Engineer: The target is an FMN-binding negative transcriptional regulator from Mesorhizobium, or possibly one domain of it: MYTKPEFAPLSRDEVFGLIEAAAFATVVTAGPQGLVVSHLPFVLDRDRGPNGTLVSHLARANPHSALIAEGRETVAIFHGPHGYISPSWYPRNPVRDSAPTWNFAVVHCHGLPLPLDDRATARHLLQLVDVLEKDRDDRWRMRELGPGGMERRIPHIIGFDMPIGQIQDGAG

The starting design is a 79-residue minibinder: SSVDERKEALRVARAYRRRRFAIEILRRMGIKPGSPEFIAALREVLRIMEENPDGGADEDDEEVARRYVEEALAELRRQ

The two are predicted to dock like this:
């Protein structure tokens, strides 16, 4: 990923914070017939490895799941806030010779994903709900699915983790 | 400290290279990518590296990965 030299890189805490705040990523895996793309929610485990480990899940019926099971090269792309800034908005620039810009922050996490077993997948789902519901007044809990609720869902999904091997970040 | 940060960066890069080698070694051994054996072997290799982050630090990464793959497969056969 290219970034202009004058922009300072994000600190590790800023990278982790962006990942956690975005929570949702574009996931690209290199397959034998080209790139495969999914959009998935993530939990970041900051304590597993120096770059942390990403944890997620997807439907077993999604063809992307087979590539994840094969441990293929994968990038998870997390976007922070962004906004377009038009040169036409500058009232003191009458010659309009400034190029448009974007204010943005983005993090790319590269790694080799590995499937979780059913127990670890269930733990991930509980963690994910806890993370996504933590700021809500009337928090939904997984147990509200009733007896056997999670067990009925597990056969249709595959959890995976991805120790982050390389991080690339950019901010405008 | 910057020394500690450099050591951690070297550990991450080494583990990442070794995982790539482990995948390639399993494929060359004819173990089907995505099969239960493939997944279990890679999970065991990851466990070995996480418990021994400086293991084989002076050795060739492909040779260390081969040793870890062989240990992982032997462990799976004992189960």
């Amino acid at each position: 990923m290219y970034t202009k030299p004058e922009f300072a890189p994000l600190s590790r805490d800023e990278v982790f914070g962006l990942i956690e705040a975005a929570a949702f990523a574009t996931v690209v895996t290199a397959g034998p017939q080209g790139l495969v793309v999914s959009h998935l929610p993530f939990v970041l485990d900051r304590d597993r490895g120096p770059n942390g480990t990403l944890v997620s899940h997807l439907a077993r019926a999604n063809p992307h799941s087979a590539l994840i099971a094969e441990g293929r090269e994968t990038v998870a792309i997390f976007h922070g806030p962004h906004g377009y800034i038009s040169p036409s908005w500058y009232p003191r620039n009458p010659v309009r010779d400034s190029a448009p810009t974007w204010n943005f922050a983005v993090v790319h996490c590269h790694g080799l994903p590995l499937p979780l077993d059913d127990r670890a997948t269930a733990r991930h789902l509980l963690q994910l709900v806890d993370v996504l519901e933590k700021d809500r007044d009337d928090r939904w809990r997984m147990r509200e699915l009733g007896p056997g609720g999670m067990e009925r869902r597990i056969p249709h999904i595959i959890g995976f983790d991805m120790p982050i091997g390389q991080i690339q970040d950019g901010a405008g | 400290s910057s020394v500690d940060e450099r050591k951690e960066a070297l550990r991450v890069a080494r583990a990442y290279r070794r995982r790539r080698f482990a995948i390639e070694i399993l494929r060359r051994m004819g173990i089907k990518p995505g099969s239960p054996e493939f997944i279990a072997a890679l999970r065991e290799v990851l466990r070995i590296m996480e418990e021994n982050p400086d293991g084989g630090a002076d050795e060739d990464d492909e040779e260390v990965a081969r040793r870890y793959v062989e240990e992982a497969l032997a462990e799976l056969r004992r189960q």

Where do they meet?

Analyst: The binder's first two helices lie across target strand residues G111, D161, P163 and G165, the loop from L112 to P115, and two flanking patches, R48 to N51 and E70 to E73. No binder here has been made or assayed, and all structures and outcomes are computed.

Engineer: Call the best design so far the baseline. Is predicted binding lower or higher after Y16T+I39L?

Analyst: Much lower, with no reliable pose. Binder Y16, on helix 1, packs against target G111, L112 and G165 and hydrogen-bonds to the G111 backbone. Binder I39, on helix 2, rests on target P115. Threonine probably cannot match the ring's reach, but this mutant cannot separate the two substitutions.

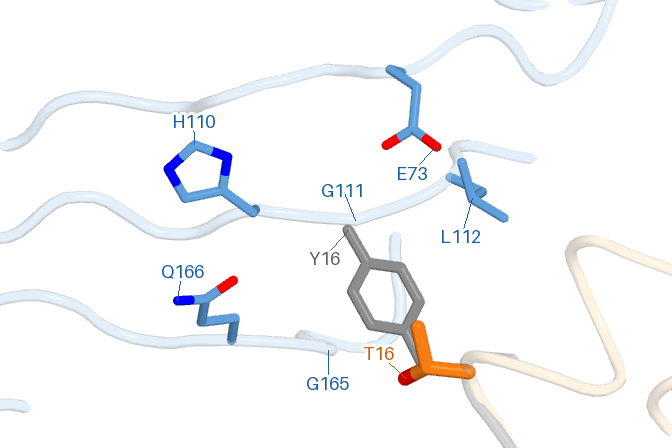
Y16T near target G111, L112 and G165, with the old side chain gray, the new one orange and target residues blue. Only one of the repeated predictions is pictured each time, with dashes for its possible hydrogen bonds; a bond that most other predictions lack is treated as absent in the text.

Engineer: How would R19K change the interaction with the target?

Analyst: It is predicted to weaken it sharply, leaving no dependable pose. Binder R19, on helix 1, hydrogen-bonds to the backbone of target L112 and packs against L112 and P163. Lysine keeps the charge, so arginine's length and flat, hydrogen-bonding tip seem to matter.

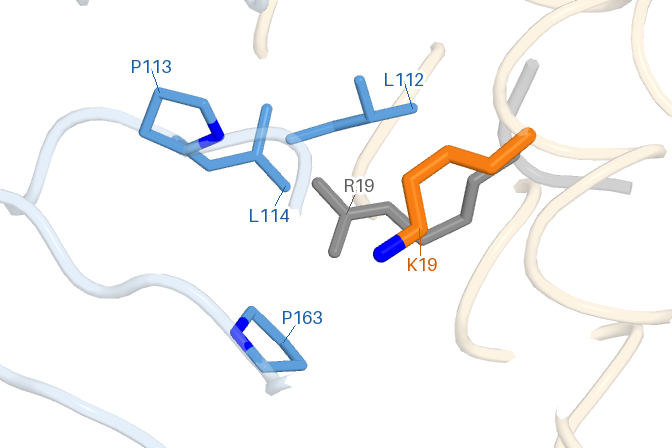
R19K beside target L112 and P163.

Engineer: True or false: R20M would cost the binder some of its binding.

Analyst: True, the predicted loss is large, and the complex becomes uncertain. Binder R20, on helix 1, forms a salt bridge with target E73. Methionine is long but neutral, so it presumably leaves that carboxylate without its partner.

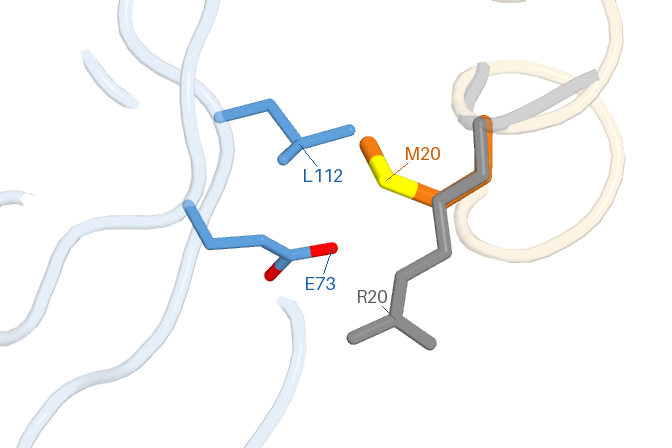
R20M beside target E73 and L112.

Engineer: Compared with the baseline, does P33M improve binding?

Analyst: No, predicted binding declines steeply, and no clear pose emerges. Binder P33 sits in the loop after helix 1, against target E70. Proline restricts the backbone, so flexible methionine may loosen the loop, though the contact alone doesn't explain so large a drop.

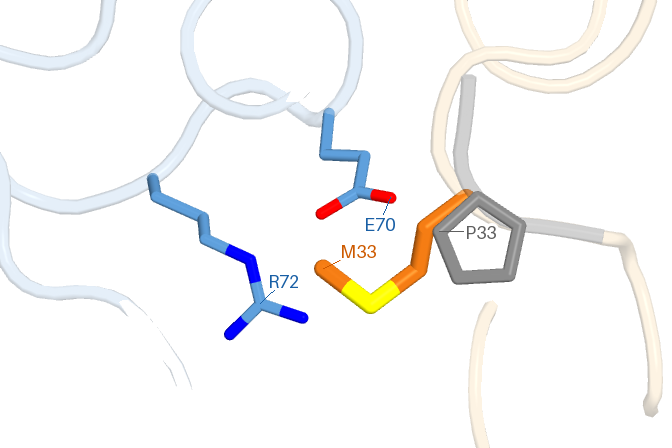
P33M near target E70 and R72.

Engineer: Is it correct to say that R19E+I39M outperforms the baseline?

Analyst: No, it is predicted to underperform badly, without a trustworthy pose. Glutamate cannot donate the hydrogen bond that binder R19 gives the target L112 backbone, while methionine replaces the branched binder I39 against target P115. The lysine result makes position 19 a suspect, but neither substitution is isolated.

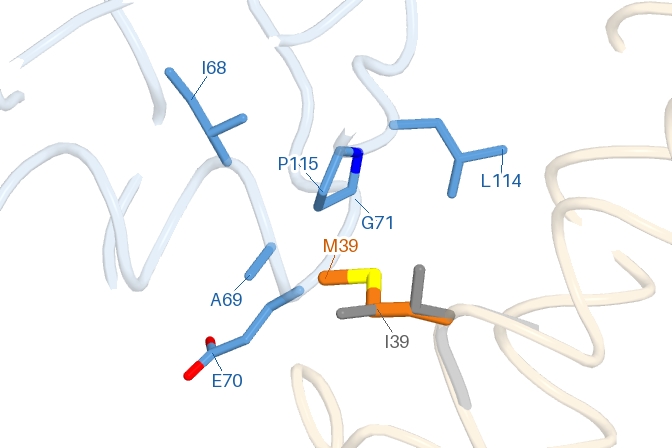
I39M near target L114 and P115.

Engineer: Does binding come out lower or higher with Y16R?

Analyst: Far lower in the prediction, which finds no convincing placement. Arginine has length and hydrogen-bond donors, yet apparently cannot replace binder Y16 over target G111, L112 and G165. Glycines leave the backbone exposed, a surface that plausibly suits a rigid aromatic ring.

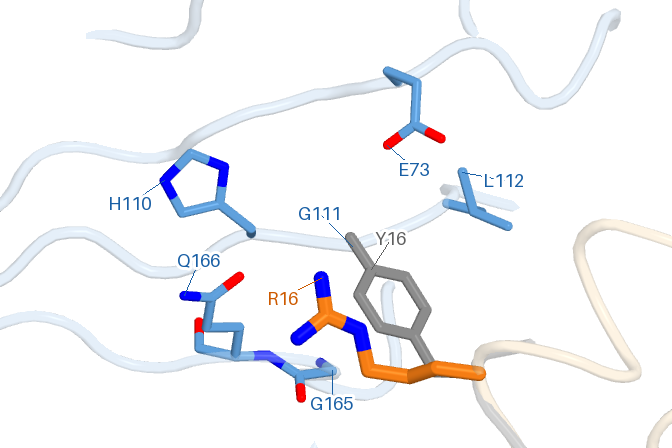
Y16R near target G111, L112 and G165.

Engineer: What would V12L do to the interaction?

Analyst: It is expected to weaken it greatly, and the pose is no longer credible. Binder V12, on helix 1, fits against target P50, N51 and G165. Leucine is also hydrophobic but extends farther, which suggests there is little spare room.

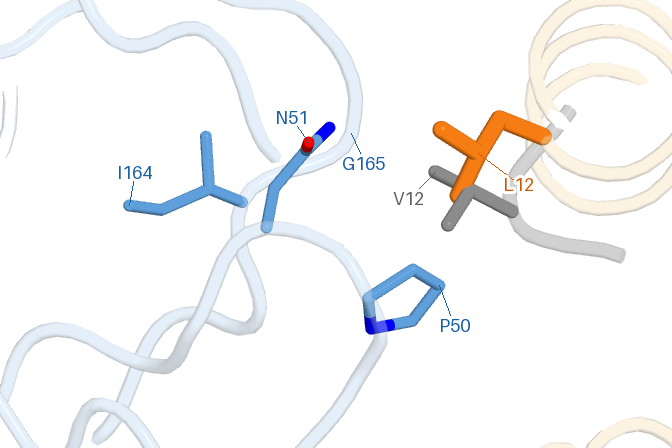
V12L beside target P50, N51 and G165.

Engineer: True or false: R43F would give up some binding.

Analyst: True, a great deal is predicted to go, along with any definite pose. Binder R43, on helix 2, forms a salt bridge with target D161, hydrogen-bonds to the backbone of L114 and P115, and packs on L114. Phenylalanine removes a possible repulsion from nearby target R48, but losing the polar bonds probably costs much more.

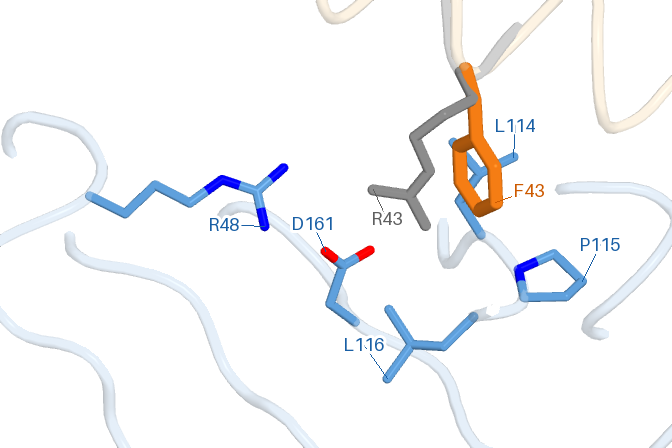
R43F among target R48, L114, P115 and D161.

Engineer: Has binding improved over the baseline with R43G+E50K?

Analyst: No, computed binding falls heavily, with no settled pose. Glycine removes the side chain that binder R43 offers target D161 and the L114 loop. Binder E50, also on helix 2, pairs with target R48, and lysine would turn that attraction into repulsion. Either could be responsible.

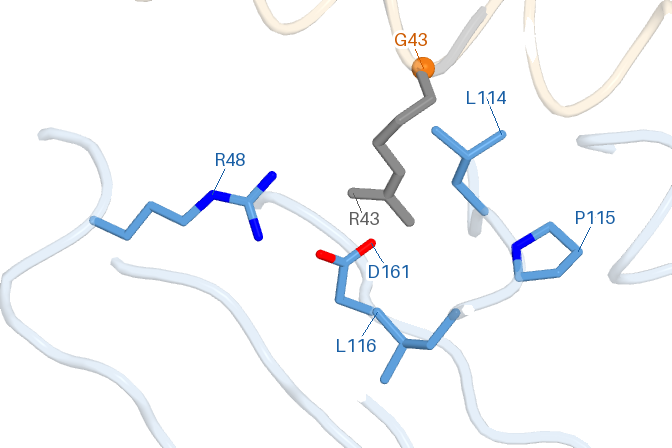
R43G near target R48, L114 and D161.

Engineer: Would it be accurate to say that F38W outperforms the baseline?

Analyst: Yes, it is predicted to outperform it, and becomes the new baseline. Binder F38, on helix 2, only packs against target E70. Tryptophan keeps that packing and adds a hydrogen bond to the E70 backbone, which its ring NH can donate. That likely explains the gain, although binder I23 loses its packing on target G71.

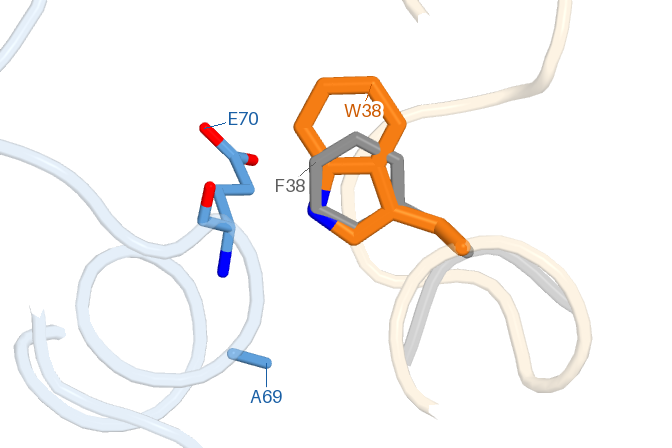
F38W beside target A69 and E70.

Engineer: With F38W in place, is binding lower or higher after I23R?

Analyst: Higher, as modelled, so the baseline now carries F38W+I23R. Binder I23, on helix 1, only grazes target G71 and L112. Arginine hydrogen-bonds to the backbone of target E70 and G71 and packs against G71 and R72. Those contacts appear to outweigh the nearby positive charge of R72.

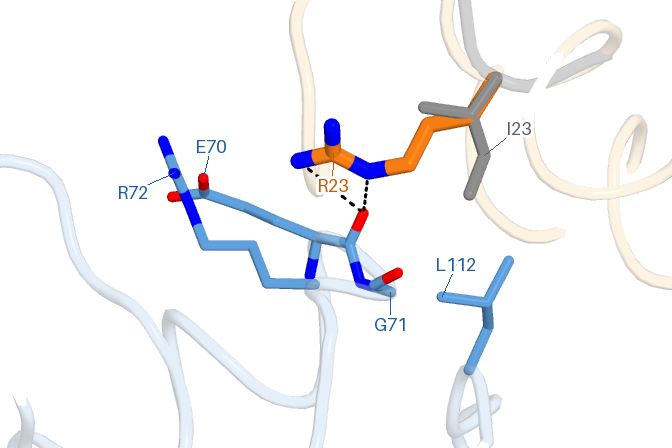
I23R near target E70, G71 and R72.

Engineer: How would Y16R change the interaction on this baseline?

Analyst: It would weaken it severely, the prediction says. Here binder Y16 packs on target H110, G111, L112 and G165 and hydrogen-bonds to E73 and the G111 backbone. Arginine merely packs against E73. Binder E8 and V12 also leave target P50, and the new contacts, including a salt bridge from binder R19 to target E73, evidently don't compensate.

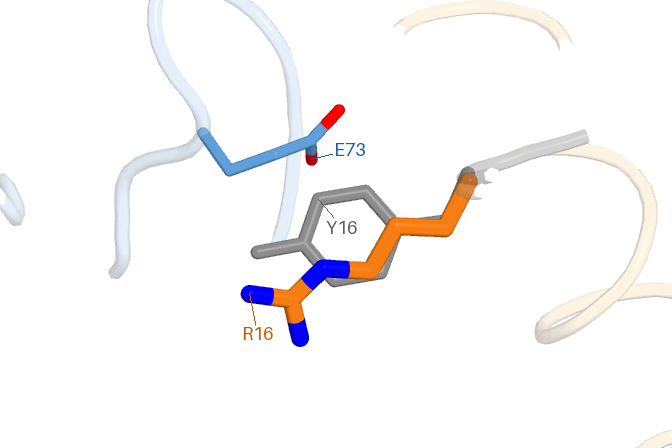
Y16R beside target E73.

Engineer: True or false: Y16A+R43F would cost some binding.

Analyst: True, the computed loss is large. Alanine at binder position 16 holds no steady contact. The phenylalanine at 43 lies against target N103, F104, A105 and A171, away from arginine's partners L114, P115 and D161. The binder has changed pose, perhaps because it lacks an anchor on each helix.

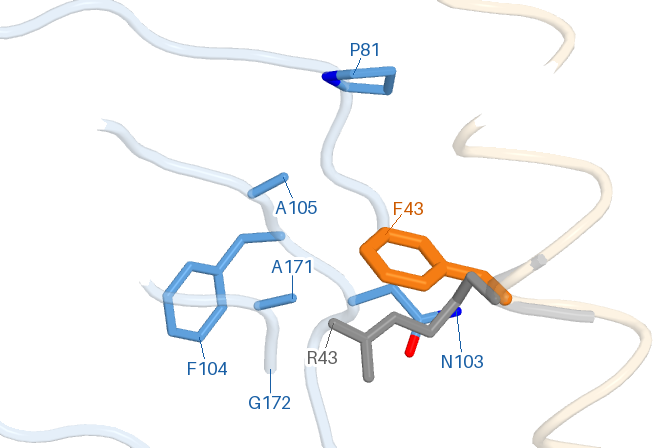
R43F near target N103, F104, A105 and A171.

Engineer: Set against the baseline, does R43P bind better?

Analyst: No, predicted binding drops drastically, and the placement is unresolved. Proline cannot reproduce the bonds from binder R43 to target D161 and the L114 and P115 backbone. Lacking a backbone NH, it may also distort helix 2.

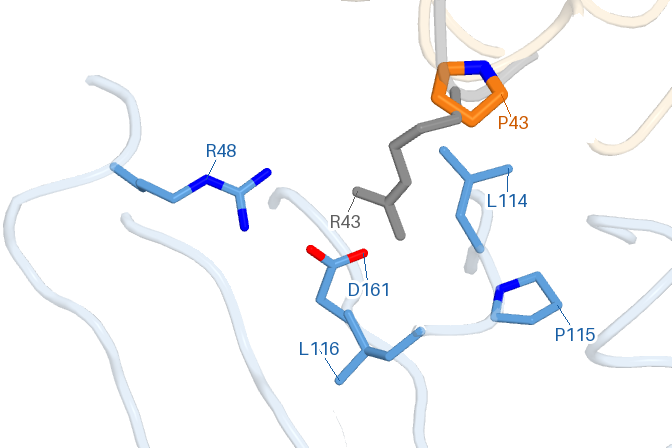
R43P near target L114, P115 and D161.

Engineer: Is it correct that R23T outperforms the baseline?

Analyst: No, it is predicted to underperform, though less severely than the other losing mutants. Threonine only brushes target L112, apparently too short for the E70 and G71 backbone that binder R23 reaches. Binder Y16 also loses its hydrogen bond to target G111 and its packing on L112, and binder E50 its salt bridge with target R48.

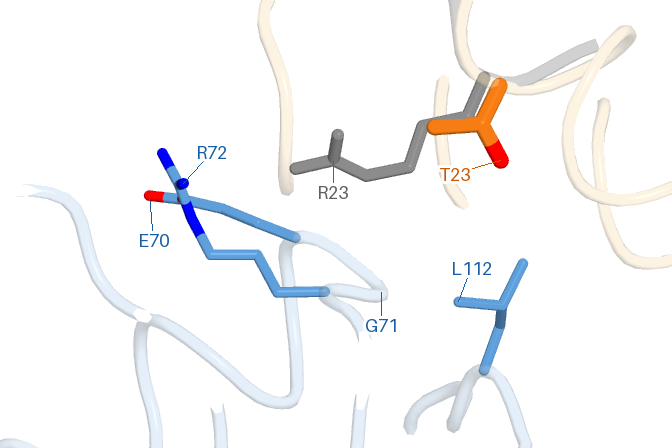
R23T near target E70, G71, R72 and L112.

Engineer: Is binding lower or higher after R43F alone on this baseline?

Analyst: Much lower by prediction, again without a reliable pose. The ring cannot pair with target D161 or hydrogen-bond to the L114 and P115 backbone as binder R43 does. The added bonds from binder W38 and R23 seem unable to cover that loss.

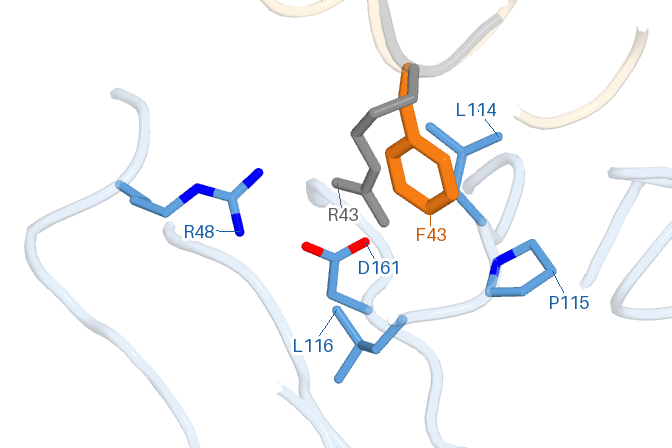
R43F beside target R48, L114, P115 and D161.

Engineer: How would R11V+V12G change the interaction?

Analyst: It is predicted to strengthen it, and both substitutions are kept. Binder R11, on helix 1, has no steady contact, whereas valine there packs on target P50. Glycine at binder position 12 has only faint contact with target P50, N51 and G165, where valine packed before. Target R12 gains a backbone hydrogen bond and packing from binder E5, and a salt bridge from binder E8, while binder Y16 loses its hydrogen bond to target G111. Less bulk at 12 may let the helix resettle, but neither substitution can be credited alone.

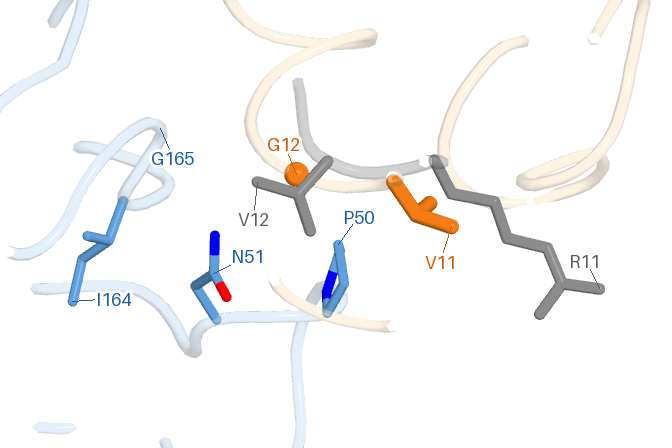
R11V+V12G near target P50, N51 and G165.

Engineer: Which design is best overall?

Analyst: R11V+V12G+I23R+F38W, which has a confidently modelled interface and is predicted to bind far better than the start: SSVDERKEALVGARAYRRRRFAREILRRMGIKPGSPEWIAALREVLRIMEENPDGGADEDDEEVARRYVEEALAELRRQ

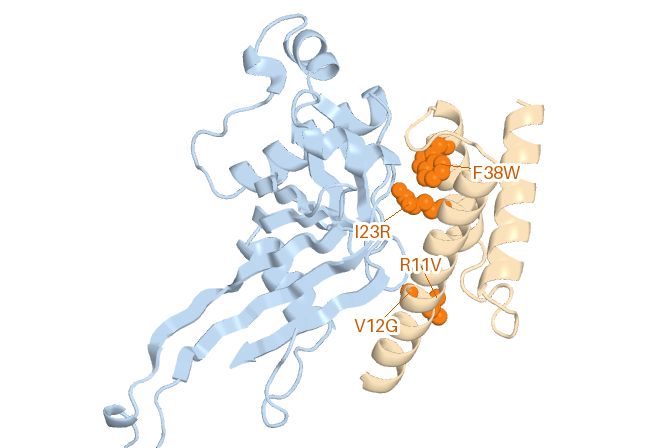
The whole final complex, with the target pale blue, the binder pale orange and side chains that differ from the start as orange spheres.

Engineer: What does this target want from a binder?

Analyst: The predictions favor side chains that hydrogen-bond to its exposed backbone while packing against it. That means binder R19 at target L112, R23 at E70 and G71, W38 at E70, and R43 at L114 and P115. They also favor tyrosine at binder position 16 over the target's G111 and G165 surface, proline at 33, and salt bridges from binder R20 to target E73 and binder R43 to target D161.

At the target's P50 edge, they favor binder V11 and G12 as a pair, with binder E5 and E8 meeting target R12. Binder I39, L42 and L46 supply hydrophobic packing on target P115, L114 and P163, and binder E50 pairs with target R48, though none of these is changed on its own.

They argue against extra bulk at binder position 12, a short side chain at 23, and giving up the ring at 16 or the arginines at 20 and 43. Matching charge is not enough either: even lysine at 19 is predicted to lose much of the binding.